# Substitutions in a minibinder against a DUF177 protein

The target is a DUF177 domain-containing protein from Verrucomicrobiota, and the sequence used here may represent just one domain of it.

Target sequence: MKKHLVIDLASLPEEGKSFAGELSQEIFDLPEGDAQPVGPLVYDLWVQRFSSELLLTGTLSAPFEFTCVRTLHPFVQTIHLEGAAVSVEIGREGELDVTEGLREEVLINFPVDPRCEEGDVPQKCEIDSRYLSVDKVPEDGLPTPPRAGSDDRWSALDKLKDQKDQL

The starting design is a helical minibinder of 72 residues.

Starting sequence: GGYSIEERFEFFLRLMEIARRRGYERLLRLYDGIRDLYERGDYRRFLHFFEFFVRLYPREERKRERRERRRQ

Predicted structure:
Amino acid sequence: MKKHLVIDLASLPEEGKSFAGELSQEIFDLPEGDAQPVGPLVYDLWVQRFSSELLLTGTLSAPFEFTCVRTLHPFVQTIHLEGAAVSVEIGREGELDVTEGLREEVLINFPVDPRCEEGDVPQKCEIDSRYLSVDKVPEDGLPTPPRAGSDDRWSALDKLKDQKDQL
Amino acid sequence: GGYSIEERFEFFLRLMEIARRRGYERLLRLYDGIRDLYERGDYRRFLHFFEFFVRLYPREERKRERRERRRQ
């Protein structure tokens, strides 16, 4: 399975061209302990040159194994982008490898706090109360960090970790 | 009704000011080309690439927000 999507600039029409295919999951090259790909990157892109950039739009899809922040169980979620938008700077060569641009677009769209209820096969996302003390995990007045997007910016595991570190 | 071509160009210029301050290099590289289309009166192509520019902007903001969360 190929590890590079390389665009031949000389053969690219002015109005752009469609490119569809798959890239090896090895392109993600994520550290151990992070989410890991469980299949290839599937792409279906319109590629157009503009100014000093190559512009790519369309769909990107790749399945990953995440760890649920609430249950700590592994689950699979496909990161599927219907409106991917990528630009890659054109250099001096007659061809351009856009693989890293596609990789970045997928990675920036990872869930901030993965939860197994959002997976490809949704699961109940409830912490088993048998792992808790008689009292629930304290939700005392610890400061809530500023929100930048998602409601789950702070996972239950991070809150539990912070409280244990303070003991 | 939608926004006029002039209003869209004004919005484009405002986004470019922010992009310049925040160092969104990919957006900055598109600036001259998109501006030149407008100044030449090629409004059909201006709108086409302006819409692409607008799609890229939230992605640069998302990258910035993710970097800031790691520092907190």

The site spans a strand surface, including target Q48, E53, L55, T57, A85 and S87, with F50 exposed among them, and a helical stretch carrying target E104, E105 and I108. Binder helices 2 and 3 cover it, offering both hydrophobic and basic side chains.

All structures and outcomes here are computed, reflecting a model's judgment of the interface rather than any experiment. Each mutant is compared with the parent, the best design up to that point. Residues belong to the binder unless marked as the target's.

## Mutant 1: L30→M/R62→K

L30→M/R62→K is predicted to bind about as well as the parent, which is retained. In helix 2, L30 rests against target F50 and E53, whereas methionine meets target L55 in a shifted binding mode. In helix 3, lysine still lies against target I108 but trades arginine's hydrogen bond to that residue's backbone for one to target N109. These conservative substitutions appear to exchange contacts of similar value.

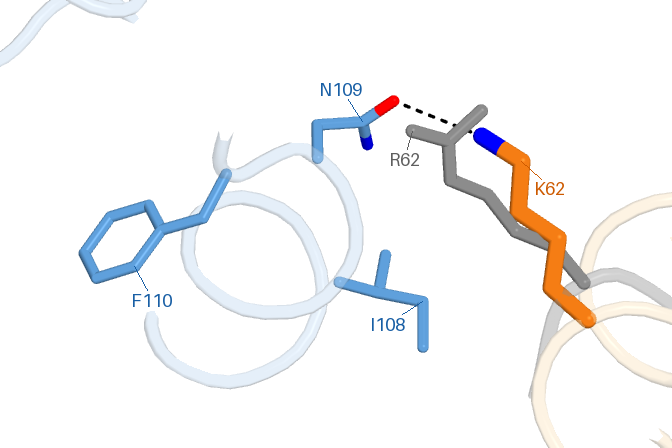
R62→K beside target I108, N109 and F110, with the old side chain gray, the new one orange and target residues blue. Throughout, dashed lines are the polar contacts of just the one model drawn; the text goes by what most predictions agree on, which may be fewer bonds.

## Mutant 2: F49→S/F52→L/K63→R/R66→Y

For F49→S/F52→L/K63→R/R66→Y, all in helix 3, the predicted effect is negative. The mutant cannot be placed reliably on the target. In the parent, F49 covers target Q48, F50 and L55, and F52 covers target L55 and T57. K63 and R66 flank target I108, with R66 also hydrogen bonding to the nearby backbone. Losing both aromatic rings plausibly hollows out the hydrophobic contact, although no substitution is tested alone.

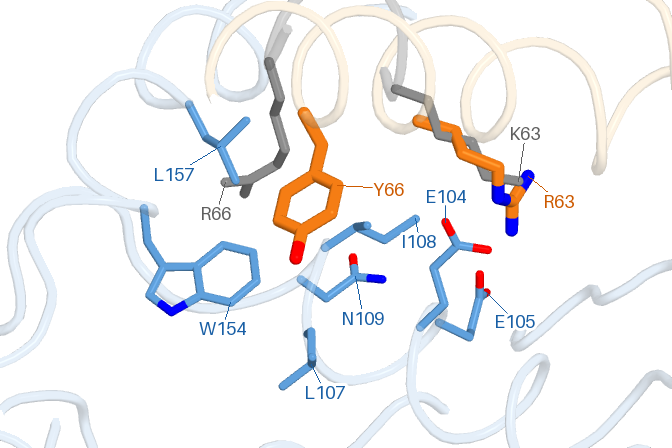
R66→Y and K63→R near target E104, L107, I108 and N109.

## Mutant 3: F49→E/R59→S/R69→D

F49→E/R59→S/R69→D is expected to be a weaker binder. No dependable complex emerges. Glutamate puts a charge where F49 meets a largely nonpolar patch. Serine cannot reproduce R59's salt bridge to target E105, and aspartate replaces an arginine lying against target V112. Together the substitutions make helix 3 less positive, which may also suit this acidic site poorly.

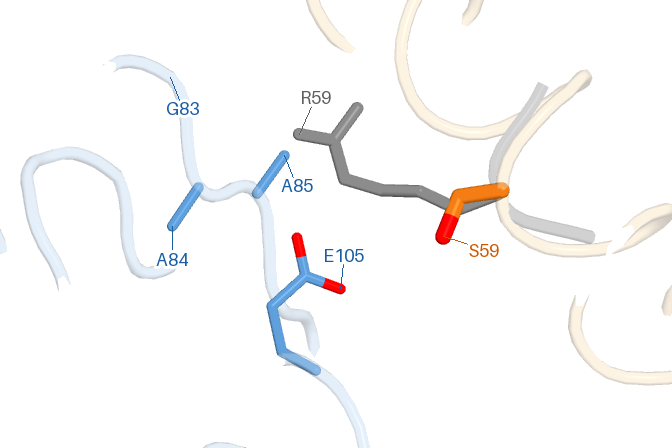
R59→S overlaid on the parent's pose, near target G83, A85 and E105.

## Mutant 4: L30→W/L56→S/E65→W/R66→I

The mutant L30→W/L56→S/E65→W/R66→I scores below the parent. Its position on the target is uncertain. Tryptophan may crowd the space L30 fills beside target F50, serine gives up the bulk that L56 sets against target A85, and isoleucine cannot make R66's side-chain hydrogen bonds. E65 has no consistent partner to lose. The separate costs are unknown.

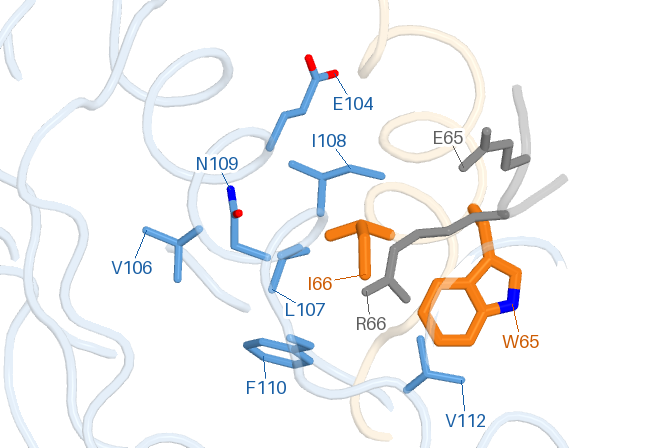
R66→I and E65→W overlaid on the parent's pose, near target L107, I108, F110 and V112.

## Mutant 5: L30→Y/R69→H

With L30→Y/R69→H, predicted binding is essentially unchanged, and the parent stays. Tyrosine keeps leucine's contacts with target F50 and E53, reaches target L55 and hydrogen bonds to target S87. However, H69 leaves target V112, and R29 no longer lies against target E89 as the binder moves. Gains and losses may cancel. Position 30 evidently has room for an aromatic ring.

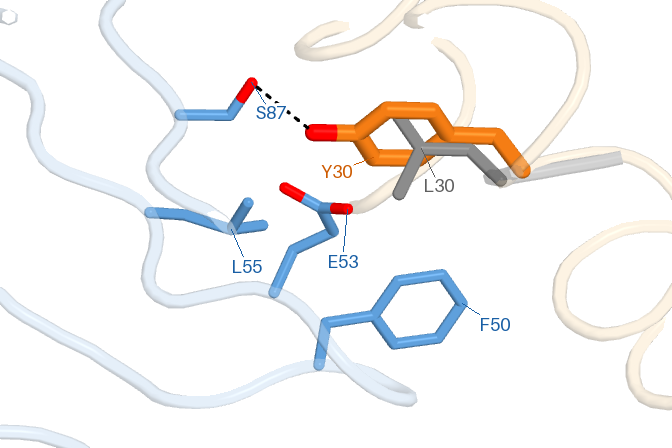
L30→Y among target F50, E53, L55 and S87, with the old binder laid onto the new pose.

## Mutant 6: G1→S/H48→P/R55→N/R66→Y

The predicted effect of G1→S/H48→P/R55→N/R66→Y is neutral, so the parent is again retained. Position 1 remains uninvolved. Proline drops H48's hydrogen bond to target Q48, and position 55 moves from grazing target T57 and A85 to grazing target R153. Y66 lies against target L107 instead of bonding to the backbone of target I108 and F110.

The binder also repositions. L56 leaves target A85, while Y3, R8 and F11 meet target L157, W154 and A156, respectively, perhaps offsetting the losses.

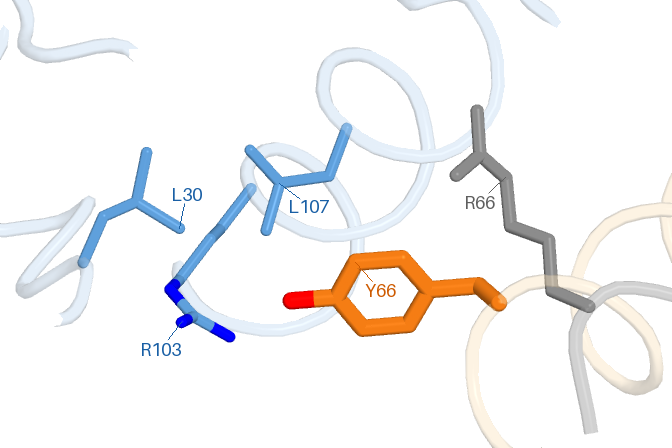
R66→Y near target R103 and L107, with the old binder laid onto the new pose.

## Mutant 7: L56→Y/R59→W

L56→Y/R59→W is predicted to bind more weakly. The model finds no convincing placement for it. Both parent residues touch target A85, and R59 also bonds to the backbone of target G83 and pairs with target E105. Large rings on adjacent helical turns may fit poorly here, and tryptophan cannot form the salt bridge.

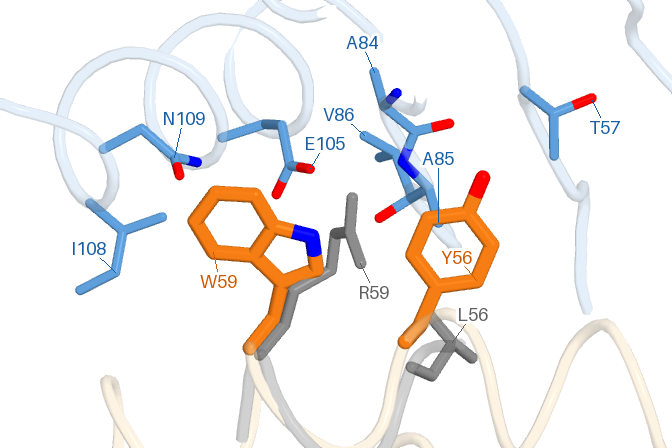
R59→W and L56→Y overlaid on the parent's pose, near target A85, E105 and I108.

## Mutant 8: K63→R

K63→R gives a large predicted gain and becomes the parent. Lysine only rests against target I108, while arginine keeps that contact and adds a salt bridge to target E104. Its longer reach and broad guanidinium group probably let it serve the hydrophobic and acidic neighbors at once. As the binder resettles, R55 bonds to the backbone of target G83 and A84, and R59 reaches target I108.

The same substitution appears in mutant 2, where its companions apparently mask its benefit.

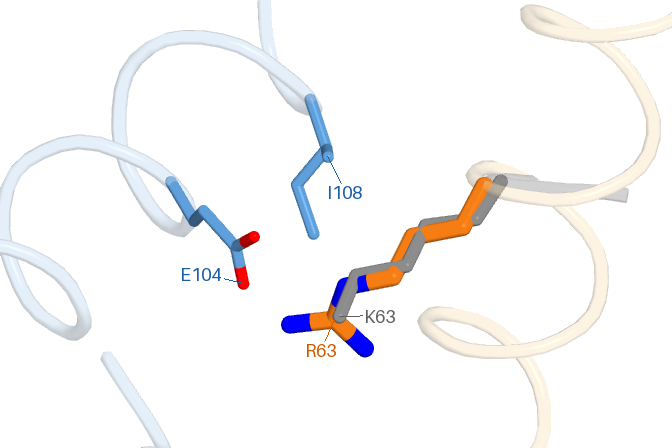
K63→R beside target E104 and I108, with the old binder laid onto the new pose.

## Mutant 9: R29→Y

R29→Y causes a large predicted loss. No reliable binding mode remains. In helix 2, R29 extends along target E53 and E89 and forms a salt bridge with the former. Tyrosine offers bulk but no positive charge. Because the substitution comes alone, it is good evidence that this acidic patch prefers arginine, probably for its charge and flexibility.

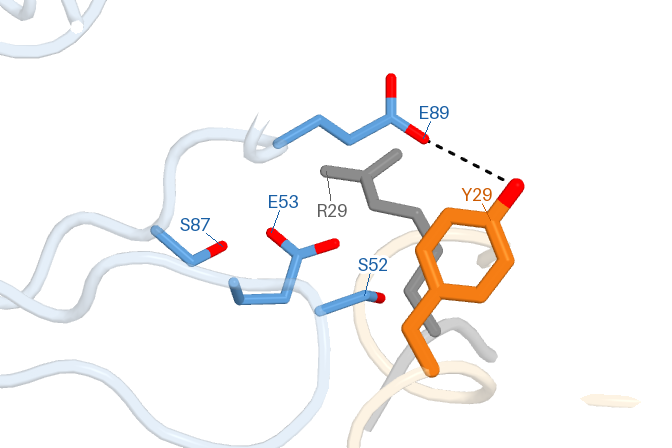
R29→Y near target E53, S87 and E89.

## Mutant 10: Y3→F/R26→Y/G33→L

Y3→F/R26→Y/G33→L is expected to be a much weaker binder. Its docking is unresolved. The parent's Y3, in the N-terminal loop, touches target K161 and hydrogen bonds to target D158, and phenylalanine lacks the hydroxyl suited to that bond. In helix 2, tyrosine removes R26's salt bridge to target E104, while leucine adds bulk where G33 just brushes target F50. Any of these could contribute.

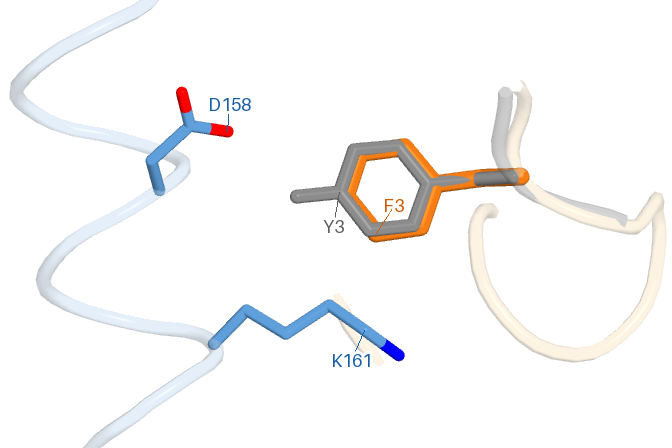
Y3→F overlaid on the parent's pose, near target D158 and K161.

## Mutant 11: R22→Y/F50→Y

For R22→Y/F50→Y, the predicted effect is positive, and the mutant becomes the parent. Neither position 22 in helix 1 nor position 50 in helix 3 touches the target consistently, before or after. The contacts therefore do not explain the gain, though an effect on the binder's own fold is possible.

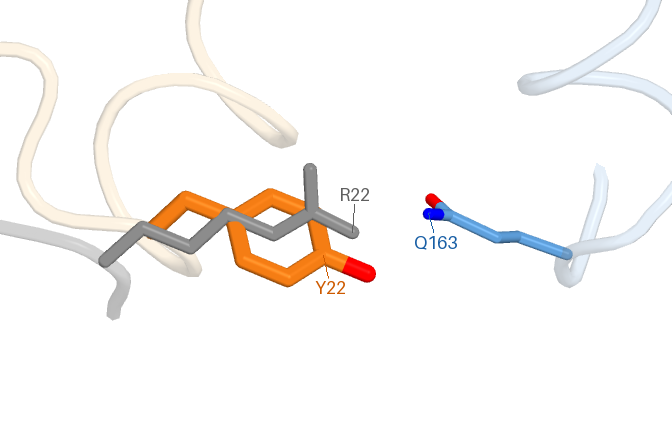
R22→Y shown with target Q163.

## Mutant 12: R14→W/R26→N

R14→W/R26→N scores far below the parent. Position 14 in helix 1 stays out of the interface. The short, neutral N26 only skims target S87, abandoning the salt bridge to target E104. R55 and R59 also lose their bonds to the target backbone around G83. Since mutant 10 also replaces R26, its charge is a likely common factor, although neither mutant isolates it.

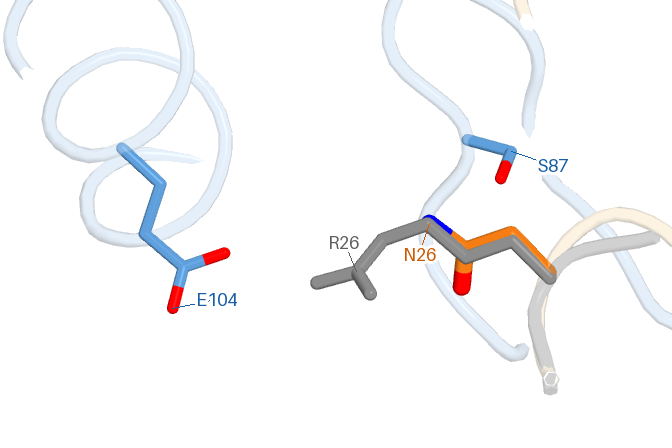
R26→N near target S87 and E104.

## Mutant 13: F11→N/R55→N/R59→S/R62→K

F11→N/R55→N/R59→S/R62→K is predicted to bind more tightly and is carried forward. N11 in helix 1 gives up phenylalanine's contacts with target L157 and L160. N55 and S59 surrender the arginines' backbone bonds around target G83, leaving a glancing contact with target A85 and a hydrogen bond to target E105, respectively. K62 preserves the contacts with target I108 and N109.

In the adjusted complex, R63 gains a salt bridge to target E105, previously R59's partner. Shorter neighbors may let helix 3 seat better, but the credit belongs to the set.

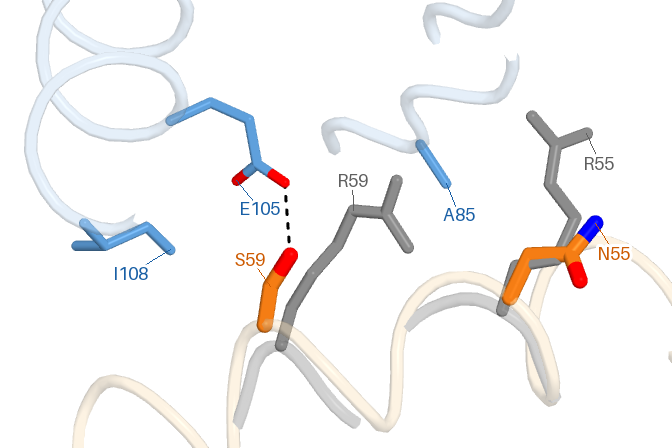
R59→S and R55→N near target A85, E105 and I108, with the old binder laid onto the new pose.

## Mutant 14: L30→I/I34→A/L37→A/R63→L

The predicted effect of L30→I/I34→A/L37→A/R63→L is strongly negative. The model cannot settle on a complex. L30, I34 and L37 form a stripe along helix 2 that cradles target F50, and the substitutions reshape or truncate all of it. Leucine at 63 might still touch target I108 but cannot pair with a glutamate. Both ends of the interface are probably compromised.

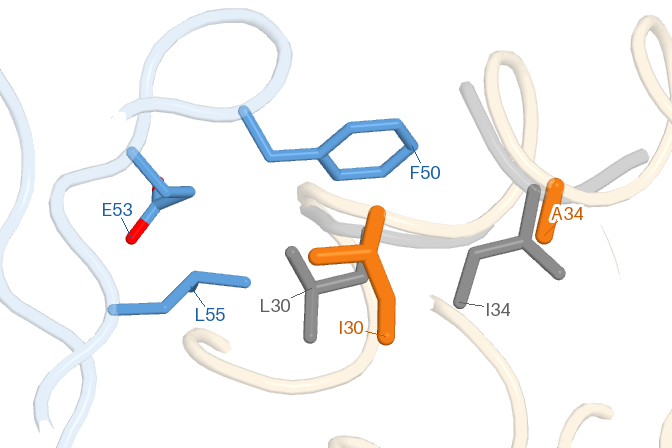
L30→I and I34→A overlaid on the parent's pose, near target F50, E53 and L55.

## Mutant 15: L27→A/H48→E/P58→E

L27→A/H48→E/P58→E yields a predicted gain and replaces the parent. Position 27 in helix 2 remains without a partner, and E48 keeps histidine's hydrogen bond to target Q48. E58, unlike the proline, approaches target D151, an unfavorable pairing of negative charges. With the binder's movement, L56 passes from target A85 to S87, and R66 loses its bonds to the backbone of target I108 and F110.

These contacts do not account for the gain. Removing a proline from within helix 3 may stabilize it, but that substitution is not isolated.

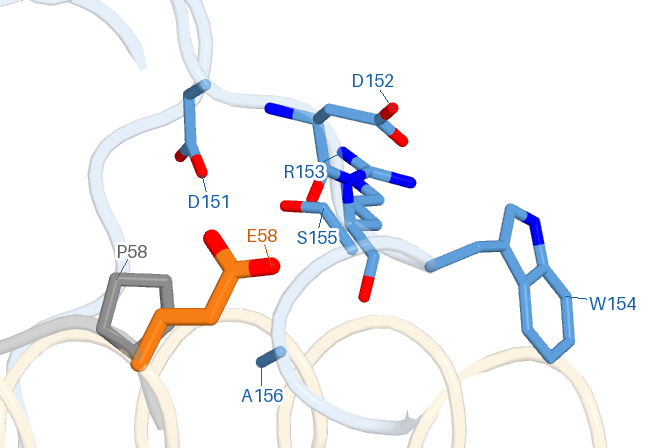
P58→E near target D151, R153 and W154, with the old binder laid onto the new pose.

## Mutant 16: I18→Y/F52→Q/Y57→L

I18→Y/F52→Q/Y57→L is predicted to bind much more weakly. The parent's F52 spreads across target L55, T57, A85, V86 and S87, whereas glutamine retains only target T57. Previously unengaged positions do find partners in the shifted complex: Y18 in helix 1 meets target L157 and K161, and L57 in helix 3 meets target W154. N55 and L56 also settle against target A85 and V86, respectively. These additions seem unable to replace a central aromatic ring.

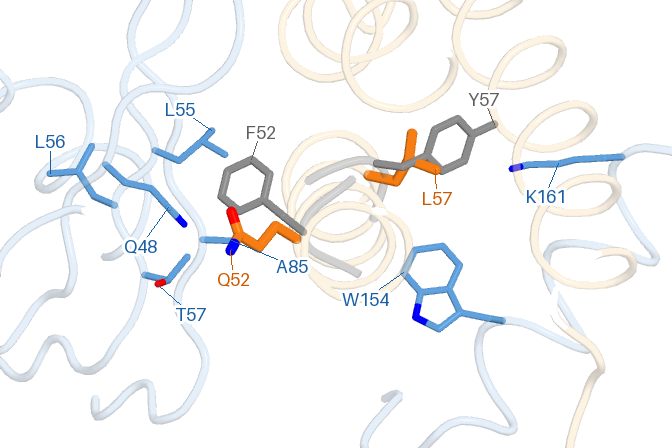
F52→Q and Y57→L with target L55, T57, A85 and W154.

## The resulting design

The best design is mutant 15, which also carries the substitutions of mutants 8, 11 and 13. It is expected to be a much stronger binder than the starting design, and its interface is modelled with confidence.

Final sequence: GGYSIEERFENFLRLMEIARRYGYERALRLYDGIRDLYERGDYRRFLEFYEFFVNLYESEEKRRERRERRRQ

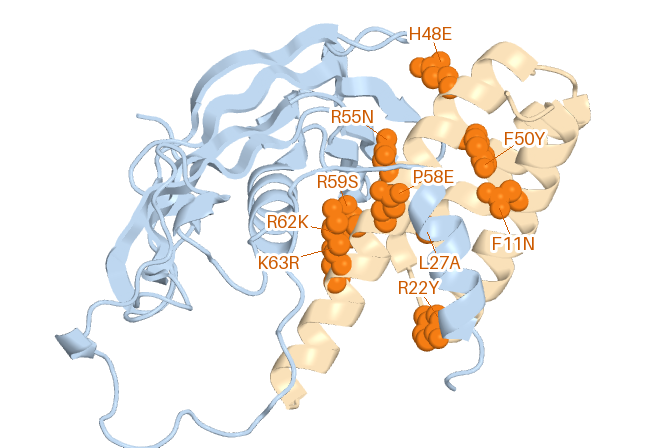
The final complex, with the target pale blue, the binder pale orange and side chains that differ from the start as orange spheres.

## What this target wants from a binder

The predictions favor a hydrophobic center bordered by positive charges. L30, I34 and L37 surround target F50, while the aromatic F49 and F52 cover the strand surface around target L55. Position 30 also accommodates methionine or tyrosine in the combinations tried.

The clearest preferences, each from a single substitution, are for arginine at 63, against target I108, E104 and E105, and at 29, against target E53 and E89. Arginine at 26, paired with target E104, also appears valuable. Elsewhere the predictions are more permissive, accepting histidine or glutamate at 48, arginine or serine at 59, and arginine or lysine at 62.

The predictions disfavor designs that neutralize R26, R29 or R63, shrink the hydrophobic center or make it polar, or place large rings at both 56 and 59. Most of this evidence comes from grouped substitutions, and it suggests securing the central contacts before adding peripheral ones.